# Swaps in a minibinder against a Kallipyga acetyltransferase

A tryptophan on a strand offered a broad aromatic surface at this site, which also held helical glutamates and loops bearing more aromatic rings. The target was the ribosomal protein S18-alanine N-acetyltransferase from Kallipyga, and the binder was a helical minibinder of 86 residues. Nothing was measured experimentally: all structures and effects on binding were computed predictions.

Target sequence: MITGDRAIPGPILVQTRIRPMVREDLDRVLAIERQSFPYPWNRAFFEEELVENGRTTCLVSVYQGKVVGYYTAWHVAGESSLNKIGVDPDFRGQGIGSRLVEDFLASSFGRGSEDCFLEVAVNNVPALSLYEKFGFEKVGIRRNYYAQTGLDAYVMRKKRKEEA

Starting binder: SKTFEEREEEKEKQFEELFEELEKELEEAEEEEEEGESGLTVEEIRQQFKDLSMKYRIGLPIRKDAFNRLLEIEAFKKVYGDDDDQ

Predicted complex (target, then binder):
């Protein structure tokens, strides 16, 4: 791979855009999900996240007409939660995941959330490091959160910053 | 003085109690044609499940497990199940 593992703002990242997820994206979203997670969400669960109610965000990253990443989030009572985030394995290491996290935070705080939350497996050191760089802090543990593995999850929070 | 874990367990208990009532309502909706009595439609049950999950901010694995329990009930599966279940 000529540029594979470096986090460079290369032609791929520059040519990606984020847009609302639509039902027609789900075949590609599920393909990424199944390649990325040992216990992937099923189609019905993604469809439930897509049901419009003013409290959810479902977005995709698109490169040359192809979905290469996605996230879903909830926004409830001044709190936002990042429920799922995935990046096509063939497109990792190019900043797509970081841009999706950045978009989640900007959108959440832009709509008035005071706190952003996520859960991450305690053994997922790369994801933990990434979220800490975005200013997330560990605030608790959910025991046996991942039923099939028995792994615990950290609950991480990023608070809205006060303007100085 | 409750810990984070104690507060989460309390929320999960409250959610589970109300979710079981929702499962019961779904089973009753499934039997509607036999008795002519109905409390909630399948779509209303789905909406209440989402509202309940958001209200208690239930962790994703618990919410996912509960949703899959609804998918085991035929009335819900017929509307919201995967196409390969045909």
């Amino acid at each position: 791979m000529i540029t594979g593992d470096r986090a460079i703002p290369g032609p791929i990242l520059v040519q990606t855009r984020i847009r609302p997820m639509v039902r027609e994206d789900l075949d590609r979203v599920l393909a990424i999900e199944r390649q990325s997670f040992p216990y992937p969400w099923n189609r019905a669960f993604f469809e439930e996240e897509l049901v419009e109610n003013g409290r959810t965000t479902c977005l995709v990253s698109v490169y040359q007409g192809k979905v290469v990443g996605y996230y879903t989030a909830w926004h409830v009572a001044g709190e936002s939660s990042l429920n799922k985030i995935g990046v096509d394995p063939d497109f990792r290491g190019q900043g797509i995941g970081s841009r999706l996290v950045e978009d989640f935070l900007a959108s959440s705080f832009g709509r008035g959330s005071e706190d952003c939350f996520l859960e991450v497996a305690v053994n997922n050191v790369p994801a933990l490091s990434l979220y800490e760089k975005f200013g997330f802090e560990k605030v608790g543990i959910r025991r046996n959160y991942y039923a099939q593995t028995g792994l615990d999850a950290y609950v991480m929070r990023k608070k809205r910053k006060e303007e100085a | 003085s409750k810990t984070f874990e104690e507060r989460e367990e309390e929320k999960e208990k409250q959610f589970e109690e109300l979710f079981e009532e929702l499962e019961k309502e779904l089973e009753e909706a499934e039997e509607e044609e036999e008795e002519g009595e109905s409390g909630l439609t399948v779509e209303e049950i789905r909406q209440q499940f989402k509202d309940l999950s958001m209200k208690y901010r239930i962790g994703l694995p618990i919410r996912k497990d509960a949703f899959n329990r609804l998918l085991e009930i035929e009335a819900f599966k017929k509307v919201y199940g995967d196409d390969d279940d045909q």

At the start, binder helix 1 lay against target G140, R142 and V155, helix 2 against E48, R55 and W74, and helix 3 against W41, F45 and Y145. Each mutant was made from and compared with the template, the best design up to that point.

## 1. K50→M and K64→R

Together, K50→M and K64→R were predicted to impair binding, and the starting design remained the template. In helix 2, binder K50 had made a salt bridge with target E48 and a hydrogen bond to its backbone, whereas methionine only rested against E48 and W74. In helix 3, R64 added contact with target Y39 and W41 but brought its positive charge near target K84. Either the lost attraction or the new repulsion could have been responsible.

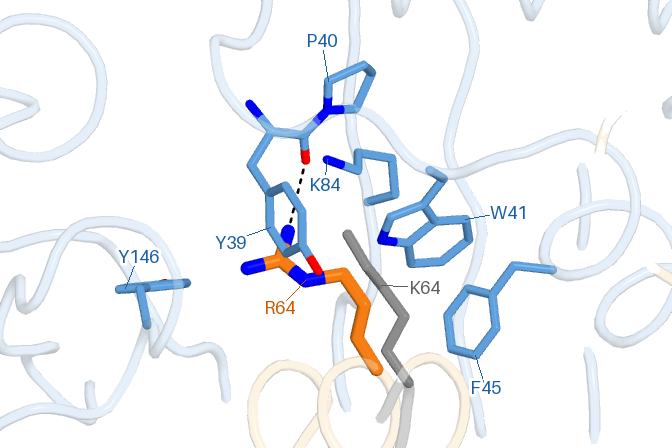
Binder K64→R, with the old side chain gray, the new one orange, and target residues including Y39, W41, F45 and K84 blue. Each close-up shows one of several predicted models, with close polar atoms joined by dashes; only those that persist from model to model count as bonds in the text.

## 2. P61→E

The P61→E mutant scored far above the template and replaced it. Proline, in helix 3, had leaned on target Y145. Glutamate kept that contact, reached Y146 and made a backbone hydrogen bond to Y145. Binder L60 also gained a backbone bond to target E119 and binder L71 met target A44, while binder K64 lost its bond to target Y39. Proline lacks an amide hydrogen, so removing it plausibly let the backbone pair better with the target.

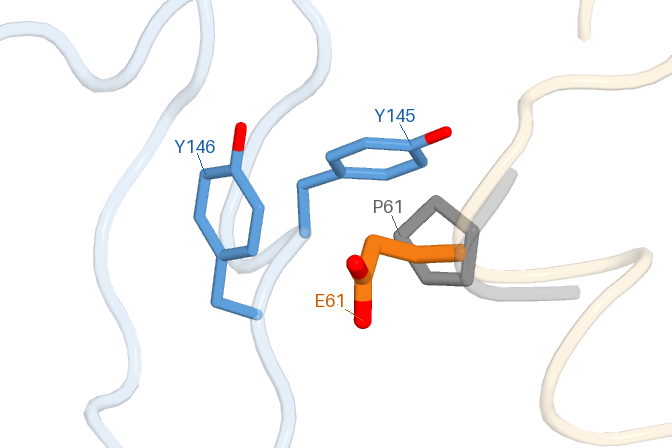
Binder P61→E beside target Y145 and Y146.

## 3. I62→K and K64→Y

The helix 3 swaps I62→K and K64→Y were predicted to improve binding, and both were carried forward. Binder K64 had lain against target F45 alone. Tyrosine spread across P40, W41, N42 and F45, hydrogen-bonding to N42 and to the backbone of P40 and N42. Binder K62, meanwhile, gave up most of isoleucine's contact with target Y145. A ring with a polar tip seemed well suited to this aromatic patch and its accessible backbone, although neither swap was tested alone.

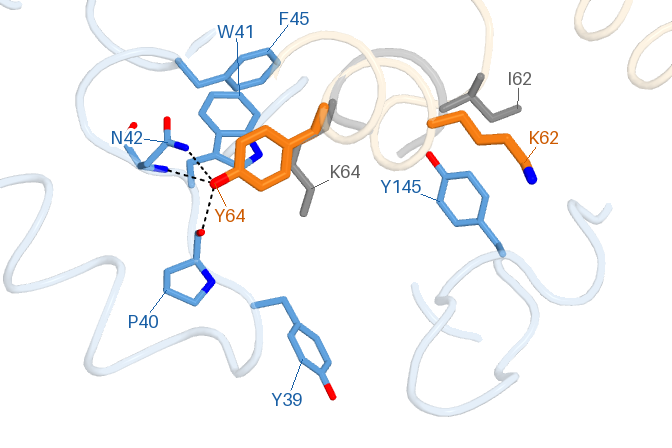
Binder K64→Y and I62→K with target P40, W41, N42, F45 and Y145.

## 4. L60→P

L60→P was predicted to be tolerated but offered no clear gain, so it was not kept. In helix 3, proline still touched target W41 and N83 but lost leucine's contact with F45 and its backbone bonds to E119 and Y145. New hydrogen bonds from binder R57 to target R142 and from binder E61 to target W41 may have compensated.

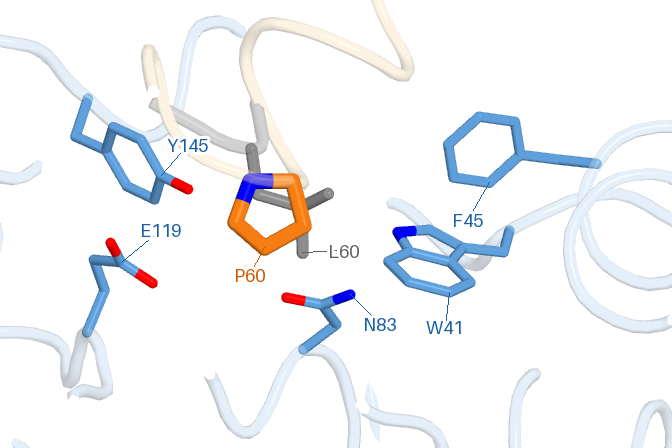
Binder L60→P among target W41, F45, N83, E119 and Y145.

## 5. K50→R and G59→P

With K50→R and G59→P, the mutant was less likely to bind, by the model, and was set aside. Arginine preserved lysine's salt bridge with target E48 but not the one with E49. In the loop before helix 3, proline pressed on target R142 and Y145, which glycine had only grazed, and binder L60 lost its backbone bond to target E119. Poorer charge pairing or a stiffer loop might each have contributed.

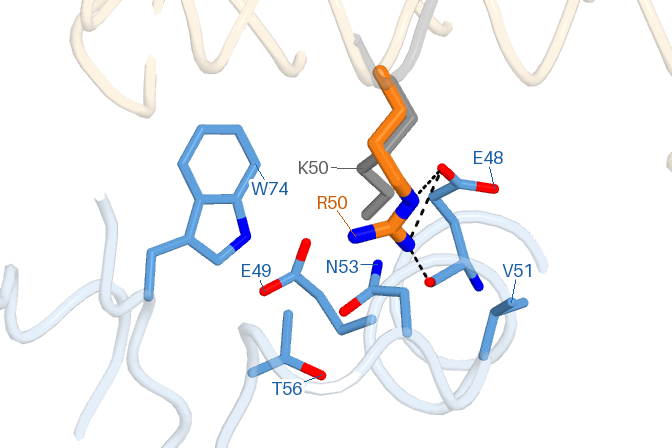
Binder K50→R near target E48, E49 and W74.

## 6. K50→F and E61→A

Combining K50→F with E61→A was predicted to be severely damaging, and the template stood. Phenylalanine lay against target E48 and W74 but could not replace lysine's salt bridges with E48 and E49. Alanine retained the backbone bond to target Y145 and contact with Y145 and Y146. The contacts thus pointed toward the missing charge at binder position 50, without clearing alanine.

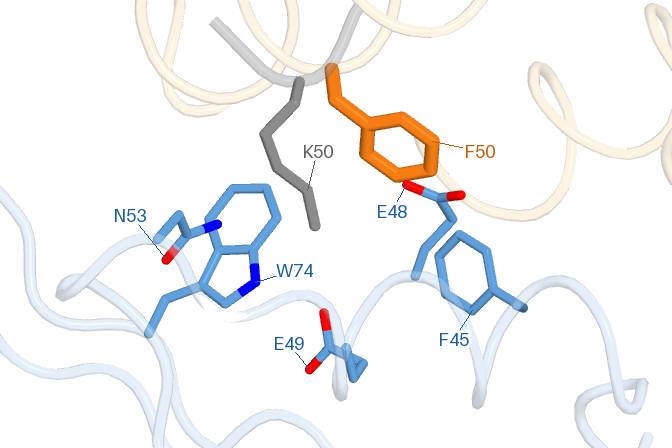
Binder K50→F with target F45, E48, E49 and W74.

## 7. G59→P

On its own, G59→P scored below the template and was dropped. Proline again met target R142 and Y145, and binder L60 again lost its bond to target E119. That bond had also vanished in the tolerated mutant 4, so its loss was an incomplete explanation. The loop may have needed a backbone shape that glycine adopts more easily.

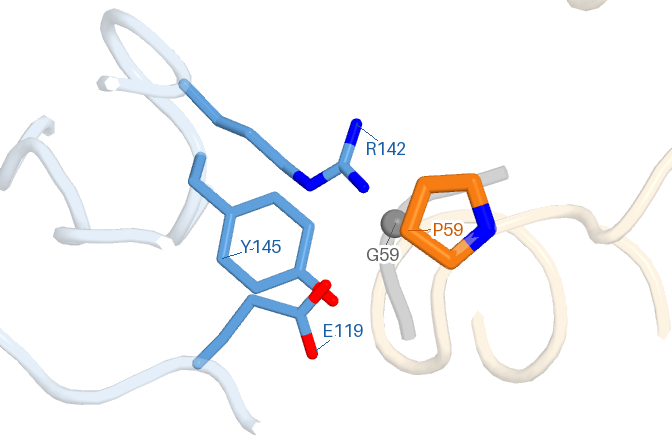
Binder G59→P near target E119, R142 and Y145.

## 8. E61→Q

E61→Q scored about level with the template, which kept its glutamate. Glutamine held the backbone bond and contact with target Y145, and touched Y39 in place of Y146. Negative charge therefore appeared dispensable here, consistent with a backbone origin for the gain in mutant 2.

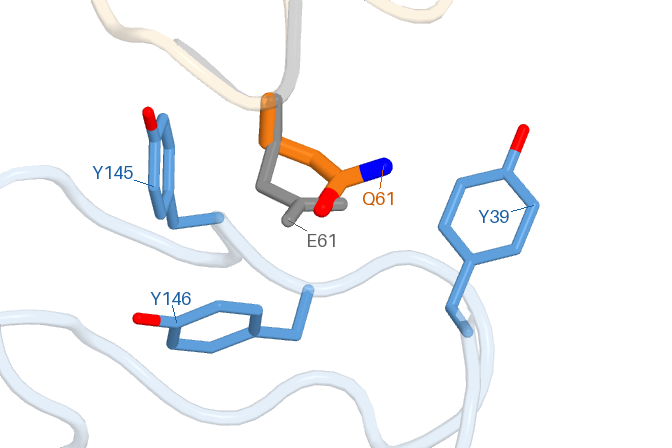
Binder E61→Q beside target Y39, Y145 and Y146.

## 9. E61→M and L71→M

The mutant carrying E61→M and L71→M was far less likely to bind, by the model, and was discarded. In the template's helix 3, E61 had engaged target Y145 and Y146, and L71 had covered target A44. The mutant could not be placed reliably on the target, leaving no new contacts to explain the result or single out either swap.

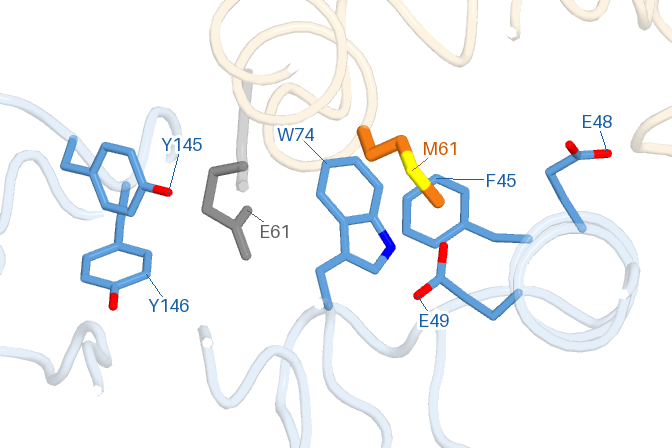
Binder E61→M, overlaid on the template's pose, with target residues including Y145 and Y146.

## 10. E5→S

E5→S was predicted to be tolerated, without an advantage that would change the template. In helix 1, glutamate had formed a salt bridge with target R143, while the shorter serine only brushed I141. That ion pair apparently contributed little, as is common when water competes for both charges.

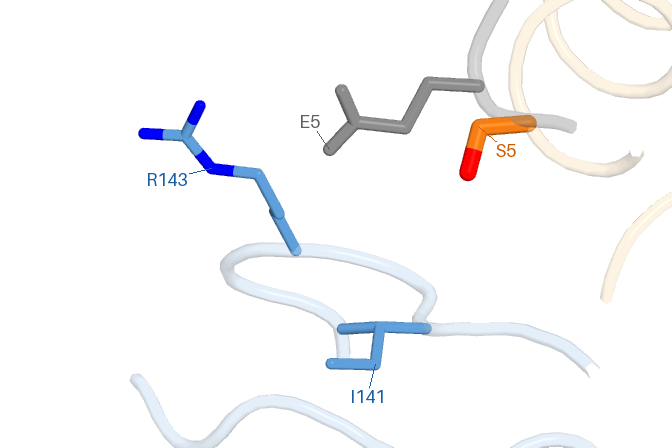
Binder E5→S near target I141 and R143.

## 11. M54→K and R63→Q

Pairing M54→K with R63→Q was predicted to impair binding, so neither was retained. In helix 2, methionine had nestled against target R55, W74 and V76. Lysine kept only W74 of these and formed a salt bridge with E52. In helix 3, Q63 kept arginine's contact with target W74 and added F45. Elsewhere, binder S53 lost target W74, and binder K50 lost its bridge to target E49. Thinner nonpolar cover over the strand was a possible cause, but the swaps were not separated.

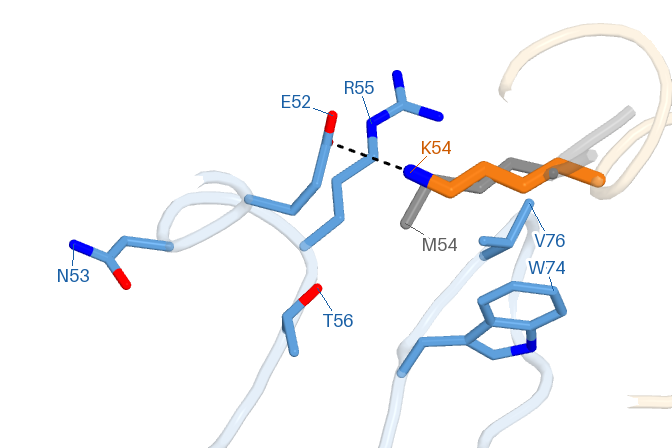
Binder M54→K among target E52, R55, W74 and V76.

## 12. I58→M

The I58→M mutant scored below the template and went no further. Both side chains at this loop position made only glancing contact with target R142. Binder L71 left target A44, but that had also happened in tolerated mutants, so the contacts did not explain the decline.

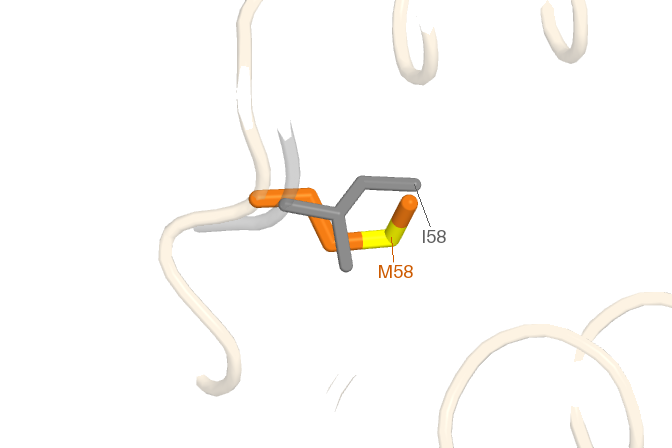
Binder I58→M, with no target residue near enough to be drawn.

## 13. D51→G and E61→V

D51→G with E61→V was predicted to be highly damaging, and the template was unchanged. Binder D51 had paired with target R55, and binder E61 had bonded to target Y145, but the mutant had no dependable modelled placement. Glycine removed a charge and might have loosened helix 2, while branched valine might have fitted helix 3 poorly. Both explanations remained conjecture.

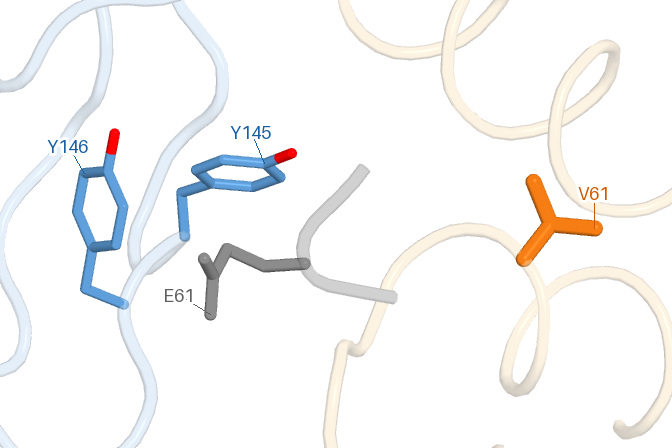
Binder E61→V, overlaid on the template's pose, beside target Y145 and Y146.

## 14. R63→W

R63→W scored far below the template and was rejected. Like arginine, tryptophan lay against target W74, and it also reached F45, while binder R57 lost target V76. These modest changes did not account for so large a drop. The rigid ring may have been a poor substitute for arginine's flexible, charged arm.

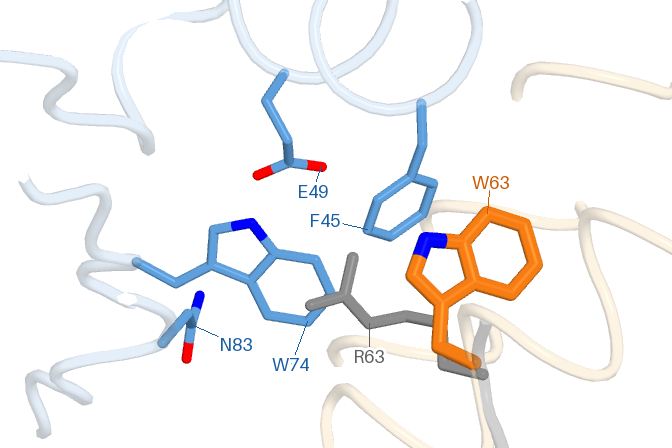
Binder R63→W among target F45, E49, W74 and N83.

## 15. R63→K

R63→K was predicted to impair binding greatly, so arginine stayed. Lysine retained target W74, touched F45 and formed a salt bridge with E49. However, binder K50 lost its own bridge to target E49, binder D51 lost target R55, and binder S53 lost target W74. Positive charge alone was evidently insufficient. Arginine's flat guanidinium group, absent from all the replacements tried, may have suited the face of W74.

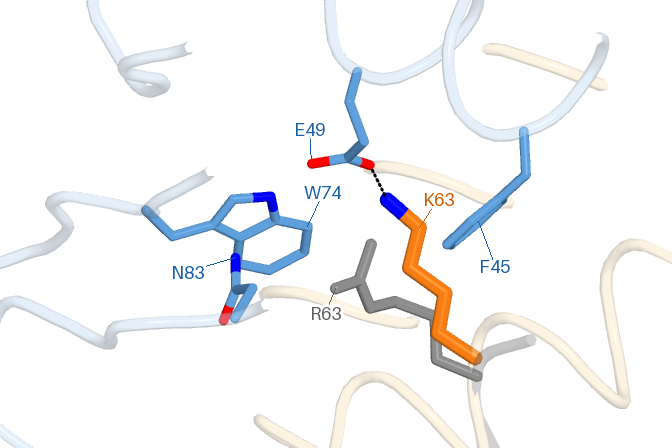
Binder R63→K among target F45, E49, W74 and N83.

## The final design

Mutant 3 was the best overall, carrying P61→E, I62→K and K64→Y. It scored far above the starting design, and its interface was predicted with confidence.

Final binder: SKTFEEREEEKEKQFEELFEELEKELEEAEEEEEEGESGLTVEEIRQQFKDLSMKYRIGLEKRYDAFNRLLEIEAFKKVYGDDDDQ

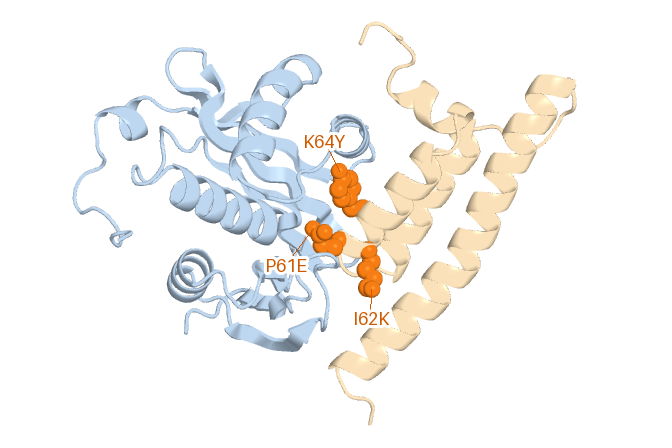
The final complex, with the target pale blue, the binder pale orange and the side chains changed from the start as orange spheres.

## What this target wanted from a binder

The predictions most clearly favored a residue at binder position 61 whose backbone could bond to target Y145, with glutamate and glutamine serving about equally. They also favored tyrosine at 64, over target P40, W41, N42 and F45, though it was introduced only alongside lysine at 62. Arginine was preferred at 63, against target W74. Paired swaps suggested keeping lysine at 50 for target E48 and E49, and nonpolar methionine at 54 for target W74 and V76.

The predictions disfavored proline at binder positions 59 and 61, methionine at 58, and tryptophan or lysine at 63. Alanine, methionine and valine at 61 also fared poorly, but always with a second swap. Serine at 5 and proline at 60 were tolerated, so some modelled contacts could be lost or traded at little predicted cost.